# Side-chain replacements in a nanobody against a DUF1902 protein

Exposed strands and loops pose a mixed chemical problem: their backbone groups need hydrogen-bond partners, while the charged and nonpolar side chains between them need different surroundings. This site, on a DUF1902 domain-containing protein from the Burkholderia cepacia complex, presented such a surface to a nanobody (VHH).

Target sequence: MGHDRASLVKVTIKREDGMLFAKSADLEGLFVCAATNEQLSKRLMQAIAKLASFTSGVEVRVDPVLEGGATASDRPIDKFIVHYAAA

Starting nanobody: EVQLVESGGGLVQPGGSLRLSCAASGRTSSTGYMGWYRQAPGKGRELVAGILLSGGNTGYADSVKGRFTISRDNAKNTLYLQMNSLRPEDTAVYYCAFLDFGSGDDDGLSIIYWGQGTLVTVSS

Modelled complex:
């Protein structure tokens, strides 16, 4: 049956003075800031894709881990699935 | 090794409902993420709903919130997607996926398993 390679990237988010700052032990060098949860999530997906693609040498797709039910729209997304293309 | 088999797709009128099933077999773990992805013709595969196995937390893409419900029957090792109020833009092949956090390997990457997909067509 079919399978691909993937990784889980967990992000630590701090809120300070109205700004959100994000880094990850799973992806060295990741550092992102933003003013809102929505902006942070967009910037994180872009940054994770760029850094993971550069490090691995293949194209990647990044999806957020969807959690928090139908009503949790204000929580920052802090887990991402990185899908690696076959080389 | 994990095998996933989807079922429940078909042709349905706009506003109708379908329930998709994904039977998982083989060696599964209590840690991971299961989800439903869909791929419309000429488009990339997108995650529409997911569930974290360790806590049972569920989540949905904005395009399906309030219409789709993901659930899991632990006894049967089966993932479900209840799709209500279907629209033509929901037409796609729906794939079950299992990201096994416990499938560590030499390079630190995990394995994500895919089913073969089940076609959902929403058309009048």
């Amino acid at each position: 049956m079919g399978h691909d390679r993937a990784s889980l990237v967990k992000v630590t988010i701090k809120r300070e003075d109205g700004m959100l700052f994000a880094k990850s032990a799973d992806l060295e060098g990741l550092f992102v800031c933003a003013a809102t949860n929505e902006q942070l999530s967009k910037r994180l997906m872009q940054a994770i894709a760029k850094l993971a693609s550069f490090t691995s040498g293949v194209e990647v797709r990044v999806d957020p881990v969807l959690e928090g039910g139908a009503t949790a729209s204000d929580r920052p997304i802090d887990k991402f699935i990185v899908h690696y293309a076959a080389a | 090794e994990v095998q996933l088999v989807e079922s429940g797709g078909g042709l349905v009128q706009p506003g109708g409902s379908l329930r998709l099933s994904c039977a998982a077999s083989g060696r599964t773990s209590s840690t991971g993420y299961m989800g439903w992805y869909r791929q419309a013709p000429g488009k990339g595969r997108e995650l529409v709903a997911g569930i974290l196995l360790s806590g049972g937390n569920t989540g949905y893409a904005d395009s399906v919130k309030g219409r789709f419900t993901i659930s899991r029957d632990n006894a049967k090792n089966t993932l479900y997607l209840q799709m209500n109020s279907l629209r033509p833009e929901d037409t796609a092949v729906y794939y079950c996926a299992f990201l096994d956090f416990g499938s560590g390997d030499d390079d630190g990457l995990s394995i994500i398993y895919w089913g073969q997909g089940t076609l959902v067509t929403v058309s009048s």

All structures and binding effects described here were computed, and none was measured. Numbering is sequential along each chain and follows no antibody scheme. Residues belong to the binder unless identified as the target's.

## Phe101Pro/Tyr113Gly

These replacements sharply lowered predicted affinity. In CDR3, Phe101 had rested against target Leu8 and Tyr113 against target His3, but the mutant could not be placed reliably. Loss of aromatic surface or altered loop flexibility may have been responsible.

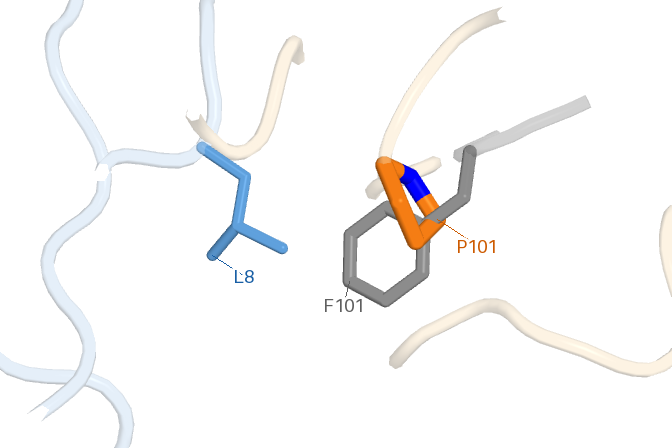
Phe101Pro is overlaid on the earlier pose near target Leu8, with the old side chain gray, the new one orange and target residues blue. Dashes in these pictures mark polar contacts in a single prediction; the text follows the consensus of the predictions, so the two can differ.

## Tyr33Phe/Leu109Ala

Given these replacements, the binder was predicted to bind far worse, and no dependable complex emerged. Tyr33 in CDR1 had contacted target Val65 and Ile81 and hydrogen-bonded to the backbone of target Leu66. Leu109 in CDR3 had lain against target Arg5 and Tyr84. Phenylalanine lacks the hydroxyl and alanine the reach, so either loss could have mattered.

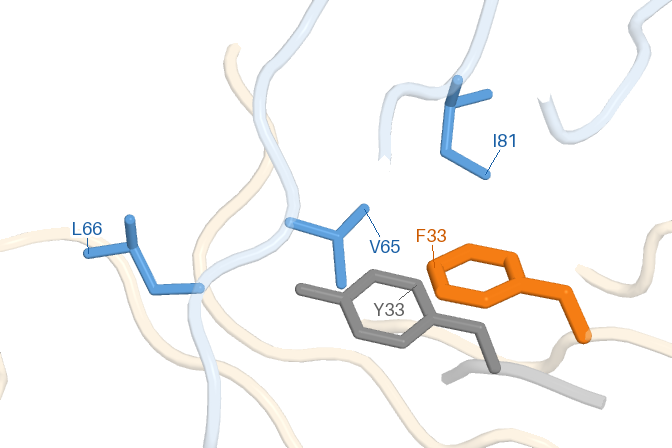
Tyr33Phe is shown with target Val65, Leu66 and Ile81.

## Tyr33Asn/Leu109Thr

This mutant lost much of its predicted affinity, and its placement was uncertain. Asparagine can form hydrogen bonds but was probably too short to replace tyrosine beside target Val65, Leu66 and Ile81. Threonine likewise offered less nonpolar surface than leucine to target Arg5 and Tyr84.

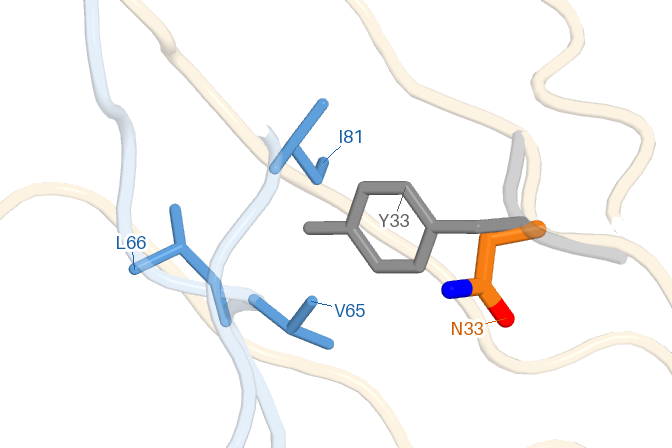
Tyr33Asn is overlaid on the earlier pose near target Val65, Leu66 and Ile81.

## Asp105Lys/Asp107Gln

Replacing these CDR3 aspartates lowered predicted affinity and left the binding geometry unresolved. Each had formed a salt bridge with target Arg5. Removing their negative charge while adding a lysine plausibly made the loop less hospitable to the arginine.

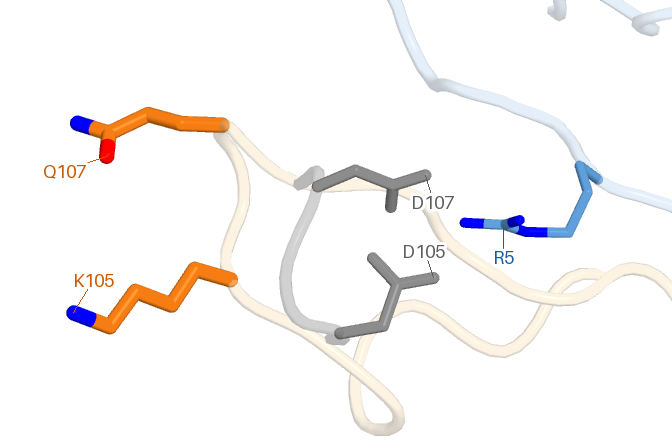
Asp105Lys/Asp107Gln is overlaid on the earlier pose near target Arg5.

## Asp107Trp/Ile112Tyr

With this pair, the binder was expected to bind far worse. Asp107 had paired with target Arg5, while Ile112 in CDR3 had bonded backbone to backbone with target Asp4 and fitted against target Asp4 and Ala6. No reliable arrangement was found, perhaps because the larger rings crowded the interface.

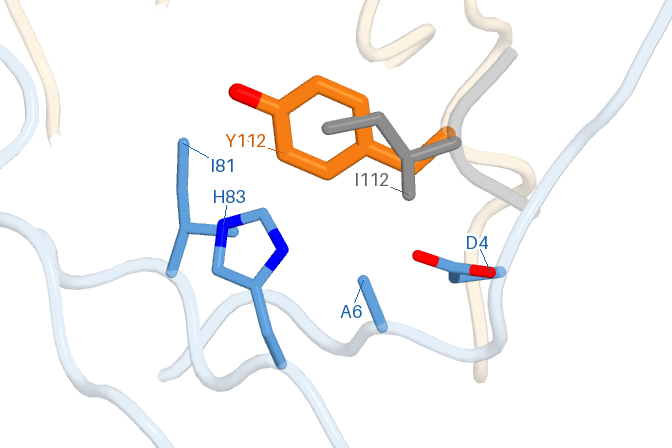
Ile112Tyr is shown with target Asp4, Ala6, Ile81 and His83.

## Leu52Met/Ile112Leu

This mutant roughly kept its predicted affinity, so the starting design remained the best so far. In CDR2, Leu52 had leaned on target Glu67, whereas methionine only grazed target Val65, Glu67 and Lys79. Leu112 preserved the backbone bond to target Asp4 and met target Ala6 and His83, consistent with a conservative exchange.

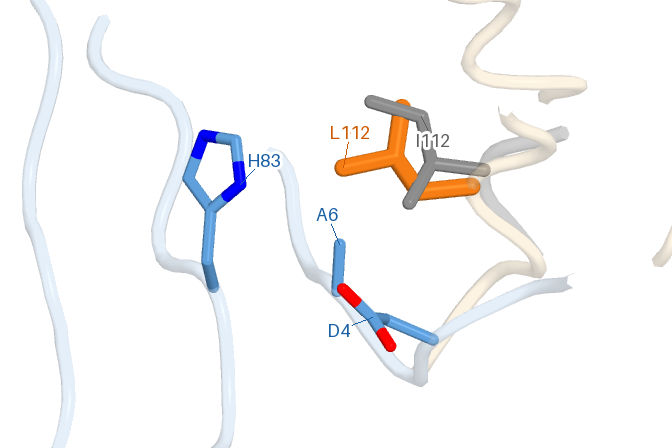
Ile112Leu is shown with target Asp4, Ala6 and His83.

## Ile111Phe/Ile112Asn

These CDR3 replacements raised predicted affinity and were carried forward. Ile111 had contacted target His3, and the broader phenylalanine also reached target Arg5. Asn112 kept the backbone pairing and added hydrogen bonds to target Asp4 and His83, which an isoleucine side chain cannot make. Leu109 and Ser110 also gained backbone hydrogen bonds to target Arg5. Either replacement could have driven the gain.

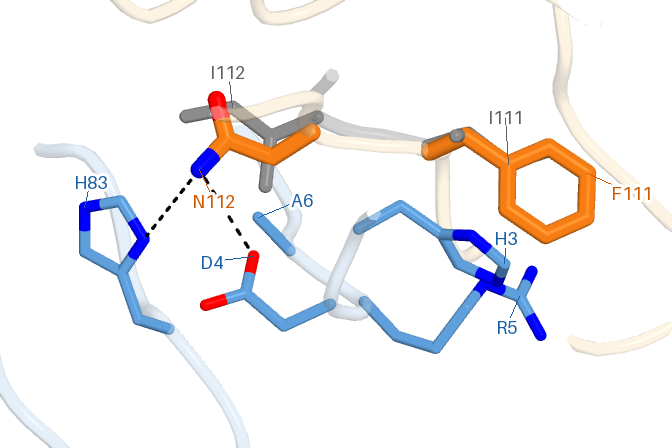
Ile111Phe/Ile112Asn is shown with target His3, Asp4, Arg5, Ala6 and His83.

## Gly108Pro/Leu109Asn

Given this pair, the binder was predicted to bind far worse than the best design so far, with no trustworthy placement. Gly108 had brushed target Ser7, and Leu109 had covered target Arg5 and Tyr84. Proline may have distorted the loop, while asparagine offered little hydrocarbon surface.

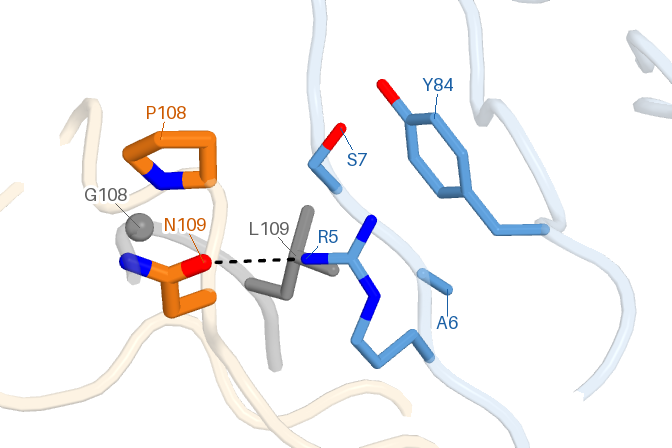
Gly108Pro/Leu109Asn is shown with target Arg5, Ala6, Ser7 and Tyr84.

## Tyr33Phe/Asn112His

This mutant suffered a large loss of predicted affinity and could not be positioned with confidence. Phenylalanine again removed the hydroxyl that presumably bonded to target Leu66. The bulkier histidine may also have failed to reproduce the hydrogen bonds from Asn112 to target Asp4 and His83.

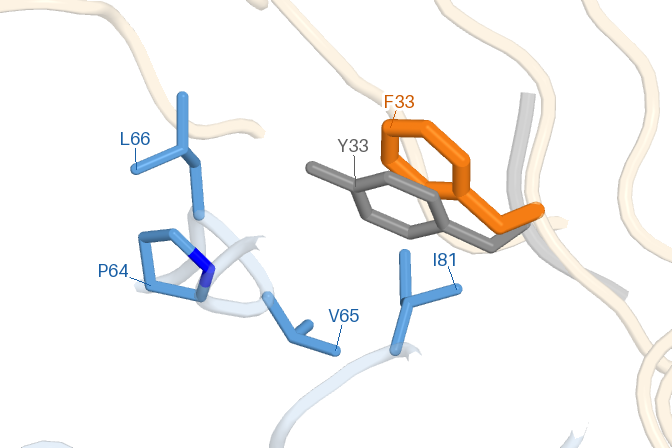
Tyr33Phe is overlaid on the earlier pose near target Pro64, Val65, Leu66 and Ile81.

## Phe111Leu/Asn112Ile

These replacements lowered predicted affinity. Leu111 still touched target His3 and Arg5, but Ile112, while keeping its backbone pairing, lost the side-chain bonds to target Asp4 and His83. Ser110 lost its bond to target Arg5, although Tyr37 gained one to target Asp63. The pattern suggested a benefit from asparagine at 112 without isolating it.

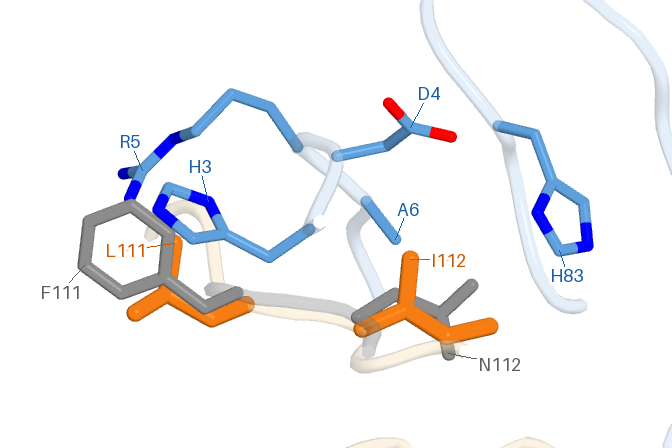
Phe111Leu/Asn112Ile is shown with target His3, Asp4, Arg5, Ala6 and His83.

## Leu52Met/Ser110Asn

With these replacements, the binder was expected to bind better, and both were retained. Met52 again traded contact with target Glu67 for glancing approaches. Asn110 kept the backbone pairing with target Ala6 but lacked the bond to target Arg5. Elsewhere, Thr58 gained a backbone bond with target Gly69, and Leu99 met target Ala6. Contacts at the replaced positions did not explain the gain.

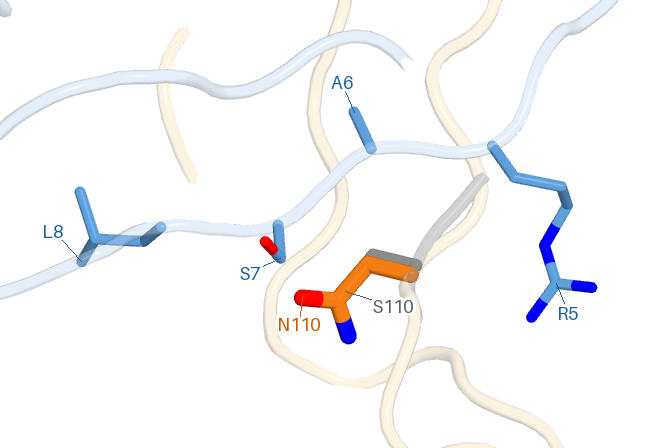
Ser110Asn is shown with target Arg5, Ala6, Ser7 and Leu8.

## Thr58Ser/Asp107Ser

This mutant kept about the same predicted affinity and was not adopted. Ser58 in CDR2 preserved the backbone bonds with target Gly68 and Gly69. Ser107 gave up the salt bridge to target Arg5 and merely skimmed the surface. That bridge may have been dispensable, or offset by new contacts from Tyr37 to target Asp63 and Gly59 to target Leu66.

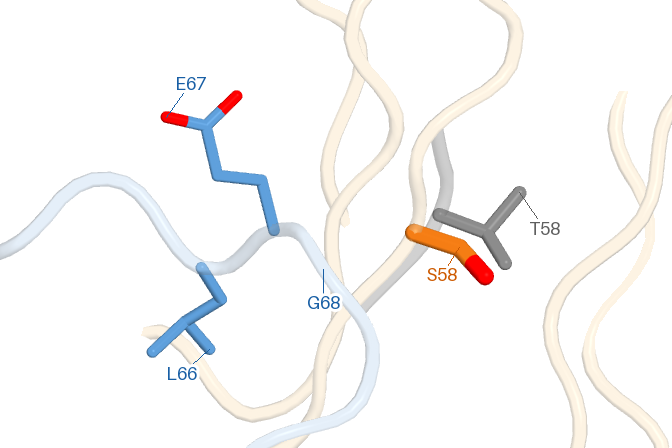
Thr58Ser is shown with target Leu66, Glu67 and Gly68.

## Phe101Leu/Asp107Ser

This pair left predicted affinity essentially unchanged and was not carried forward. Leucine maintained the contact with target Leu8, suggesting that position 101 did not require a ring. Ser107 made no lasting contact, again implying that the salt bridge could be spared, although Asn110 gained a backbone bond to target Arg5.

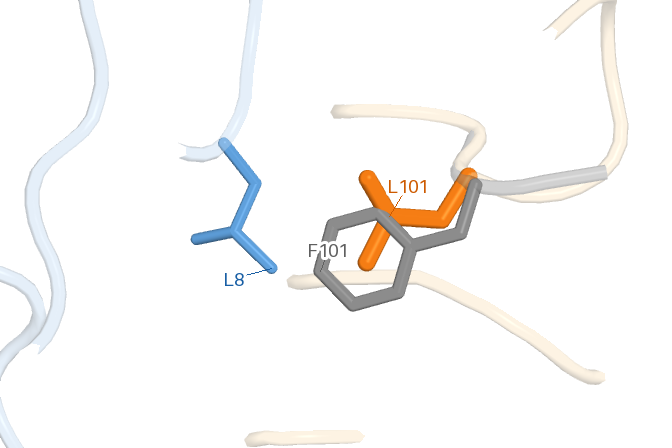
Phe101Leu is shown with target Leu8.

## Tyr33Asn/Thr58Val

Given these replacements, the binder was predicted to bind far worse, and its orientation was unresolved. Valine resembles threonine in shape and could in principle keep the backbone bonds to target Gly68 and Gly69. Losing the Tyr33 contacts with target Val65, Leu66 and Ile81 therefore seemed the likelier cause.

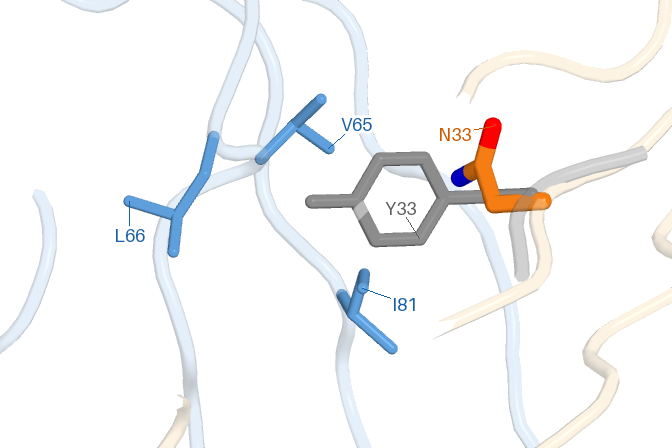
Tyr33Asn is overlaid on the earlier pose near target Val65, Leu66 and Ile81.

## Gly59Leu/Asn110Ile

This mutant lost a great deal of predicted affinity and gave no dependable complex. Gly59 in CDR2 had lightly touched target Leu66, Glu67 and Gly69, where leucine may not have fitted. Branched isoleucine could also have disturbed the backbone pairing between position 110 and target Ala6.

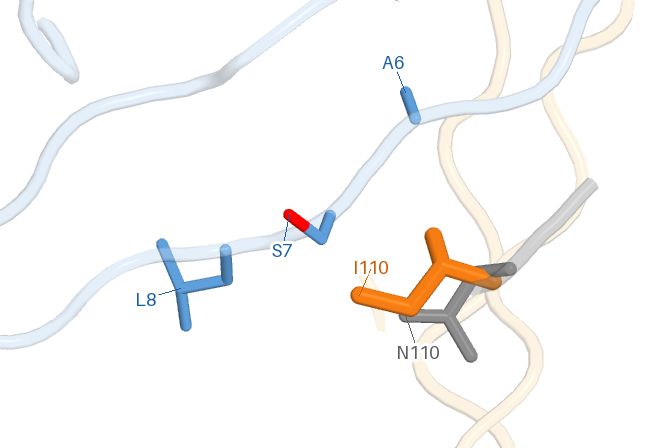
Asn110Ile is overlaid on the earlier pose near target Ala6, Ser7 and Leu8.

## Thr58Tyr/Leu109Lys

These replacements raised predicted affinity and entered the best design so far. Tyr58 kept its backbone bonds and added contact with target Gly69 and Ala70, whose small size can leave room for a flat ring. Lys109 preserved the contacts with target Arg5 and Tyr84, presumably through its long hydrocarbon stem. Leu47 met target Asp63, Tyr60 met target Gly69, and Gly59 paired with the backbone of target Leu66, while Lys65 lost a bond to target Gly69. A closer fit around CDR2 was a plausible explanation, though neither replacement was tested alone.

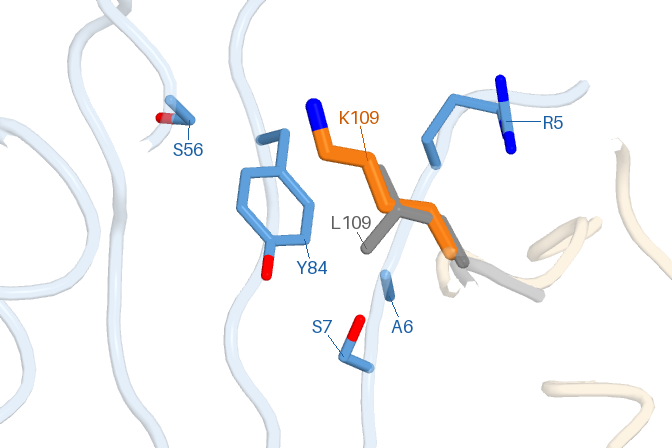
Leu109Lys is shown with target Arg5, Ala6, Ser7, Ser56 and Tyr84.

## Tyr58Thr/Asn112Leu

With this pair, the binder was expected to bind far worse. Thr58 retained only its backbone bond to target Gly68, Tyr60 lost contact with target Gly69 and Ala70, and Leu47 left target Asp63. Leu112 fitted against target Asp4, Ala6 and His83 but offered no side-chain hydrogen bond. Both regions may have contributed to the decline.

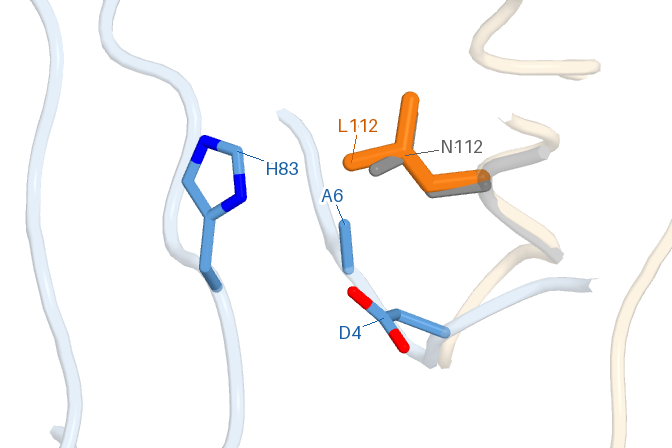
Asn112Leu is shown with target Asp4, Ala6 and His83.

## Leu99Ile/Asn110Gly

This mutant showed a steep fall in predicted affinity. At position 99 in CDR3, isoleucine still touched target Ile81 but exchanged target Ala6 for target His83. Gly110 kept its backbone bonds, though it may have loosened the loop. Tyr58 and Tyr60 no longer rested on target Gly69, and Gly59 lost its bond to target Leu66. This suggested a wider shift that new Tyr37 and Met52 contacts did not offset.

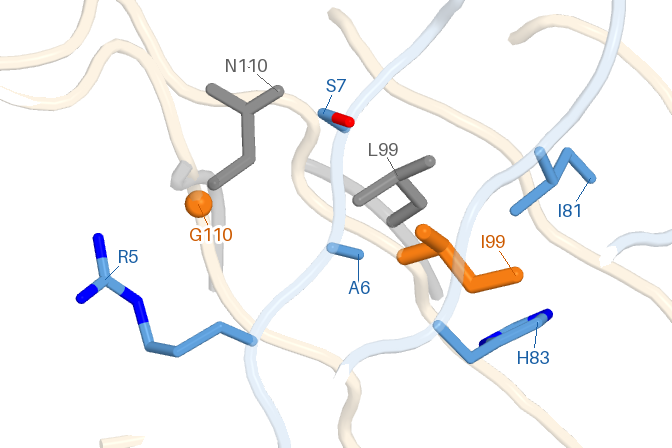
Leu99Ile/Asn110Gly is shown with target Arg5, Ala6, Ser7, Ile81 and His83.

## Met52Phe/Gly59Ile

These CDR2 replacements greatly lowered predicted affinity and left no reliable placement. Met52 had only grazed the target, while Gly59 had bonded to the backbone of target Leu66. Isoleucine may have blocked that close approach, as proposed for leucine, although the rigid ring at 52 could also have interfered.

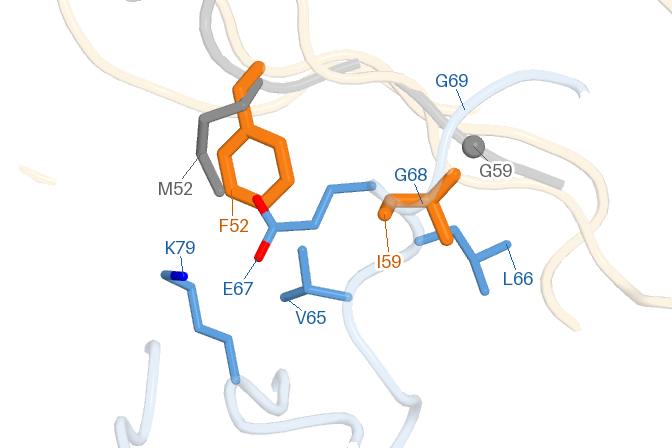
Met52Phe/Gly59Ile is overlaid on the earlier pose near target Val65 through Gly69 and Lys79.

## The resulting design

The best design overall carried Leu52Met/Thr58Tyr/Leu109Lys/Ser110Asn/Ile111Phe/Ile112Asn. It was predicted to bind far better than the starting nanobody, and its interface was modelled with confidence.

Final sequence: EVQLVESGGGLVQPGGSLRLSCAASGRTSSTGYMGWYRQAPGKGRELVAGIMLSGGNYGYADSVKGRFTISRDNAKNTLYLQMNSLRPEDTAVYYCAFLDFGSGDDDGKNFNYWGQGTLVTVSS

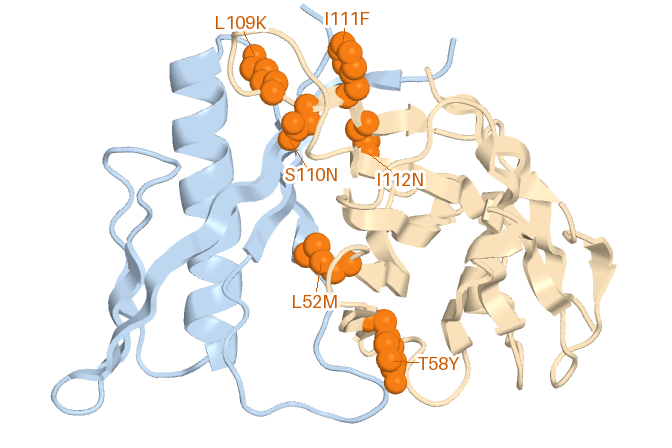
The final complex is shown with the target pale blue, the binder pale orange and side chains that differ from the start as orange spheres.

## What the predictions favored

Because replacements came in pairs, preferences at single positions remained inferences. The predictions favored backbone pairing of CDR3 and framework Trp114 along target Gly2 through Ala6, and of CDR2 along target Leu66 through Gly69.

Along CDR3, they favored a long side chain at 109, either leucine or lysine, against target Arg5 and Tyr84, followed by Asn110, an aromatic Phe111 over target His3 and Arg5, and a compact, polar Asn112 beside target Asp4. Leu99 suited target Ala6 and Ile81, while either phenylalanine or leucine at 101 suited target Leu8. Some negative charge near target Arg5 appeared useful, although Asp107 could become serine while Asp105 remained.

Elsewhere, they favored Tyr33, with its ring against target Val65 and Ile81 and its hydroxyl available to target Leu66, along with Tyr58 over target Gly69 and Ala70 and a glycine at 59. They disfavored combinations that replaced Tyr33, enlarged Gly59, shortened residue 109, placed a ring at 112, put isoleucine or glycine at 110, removed the acids at both 105 and 107, or introduced proline at 101 or 108.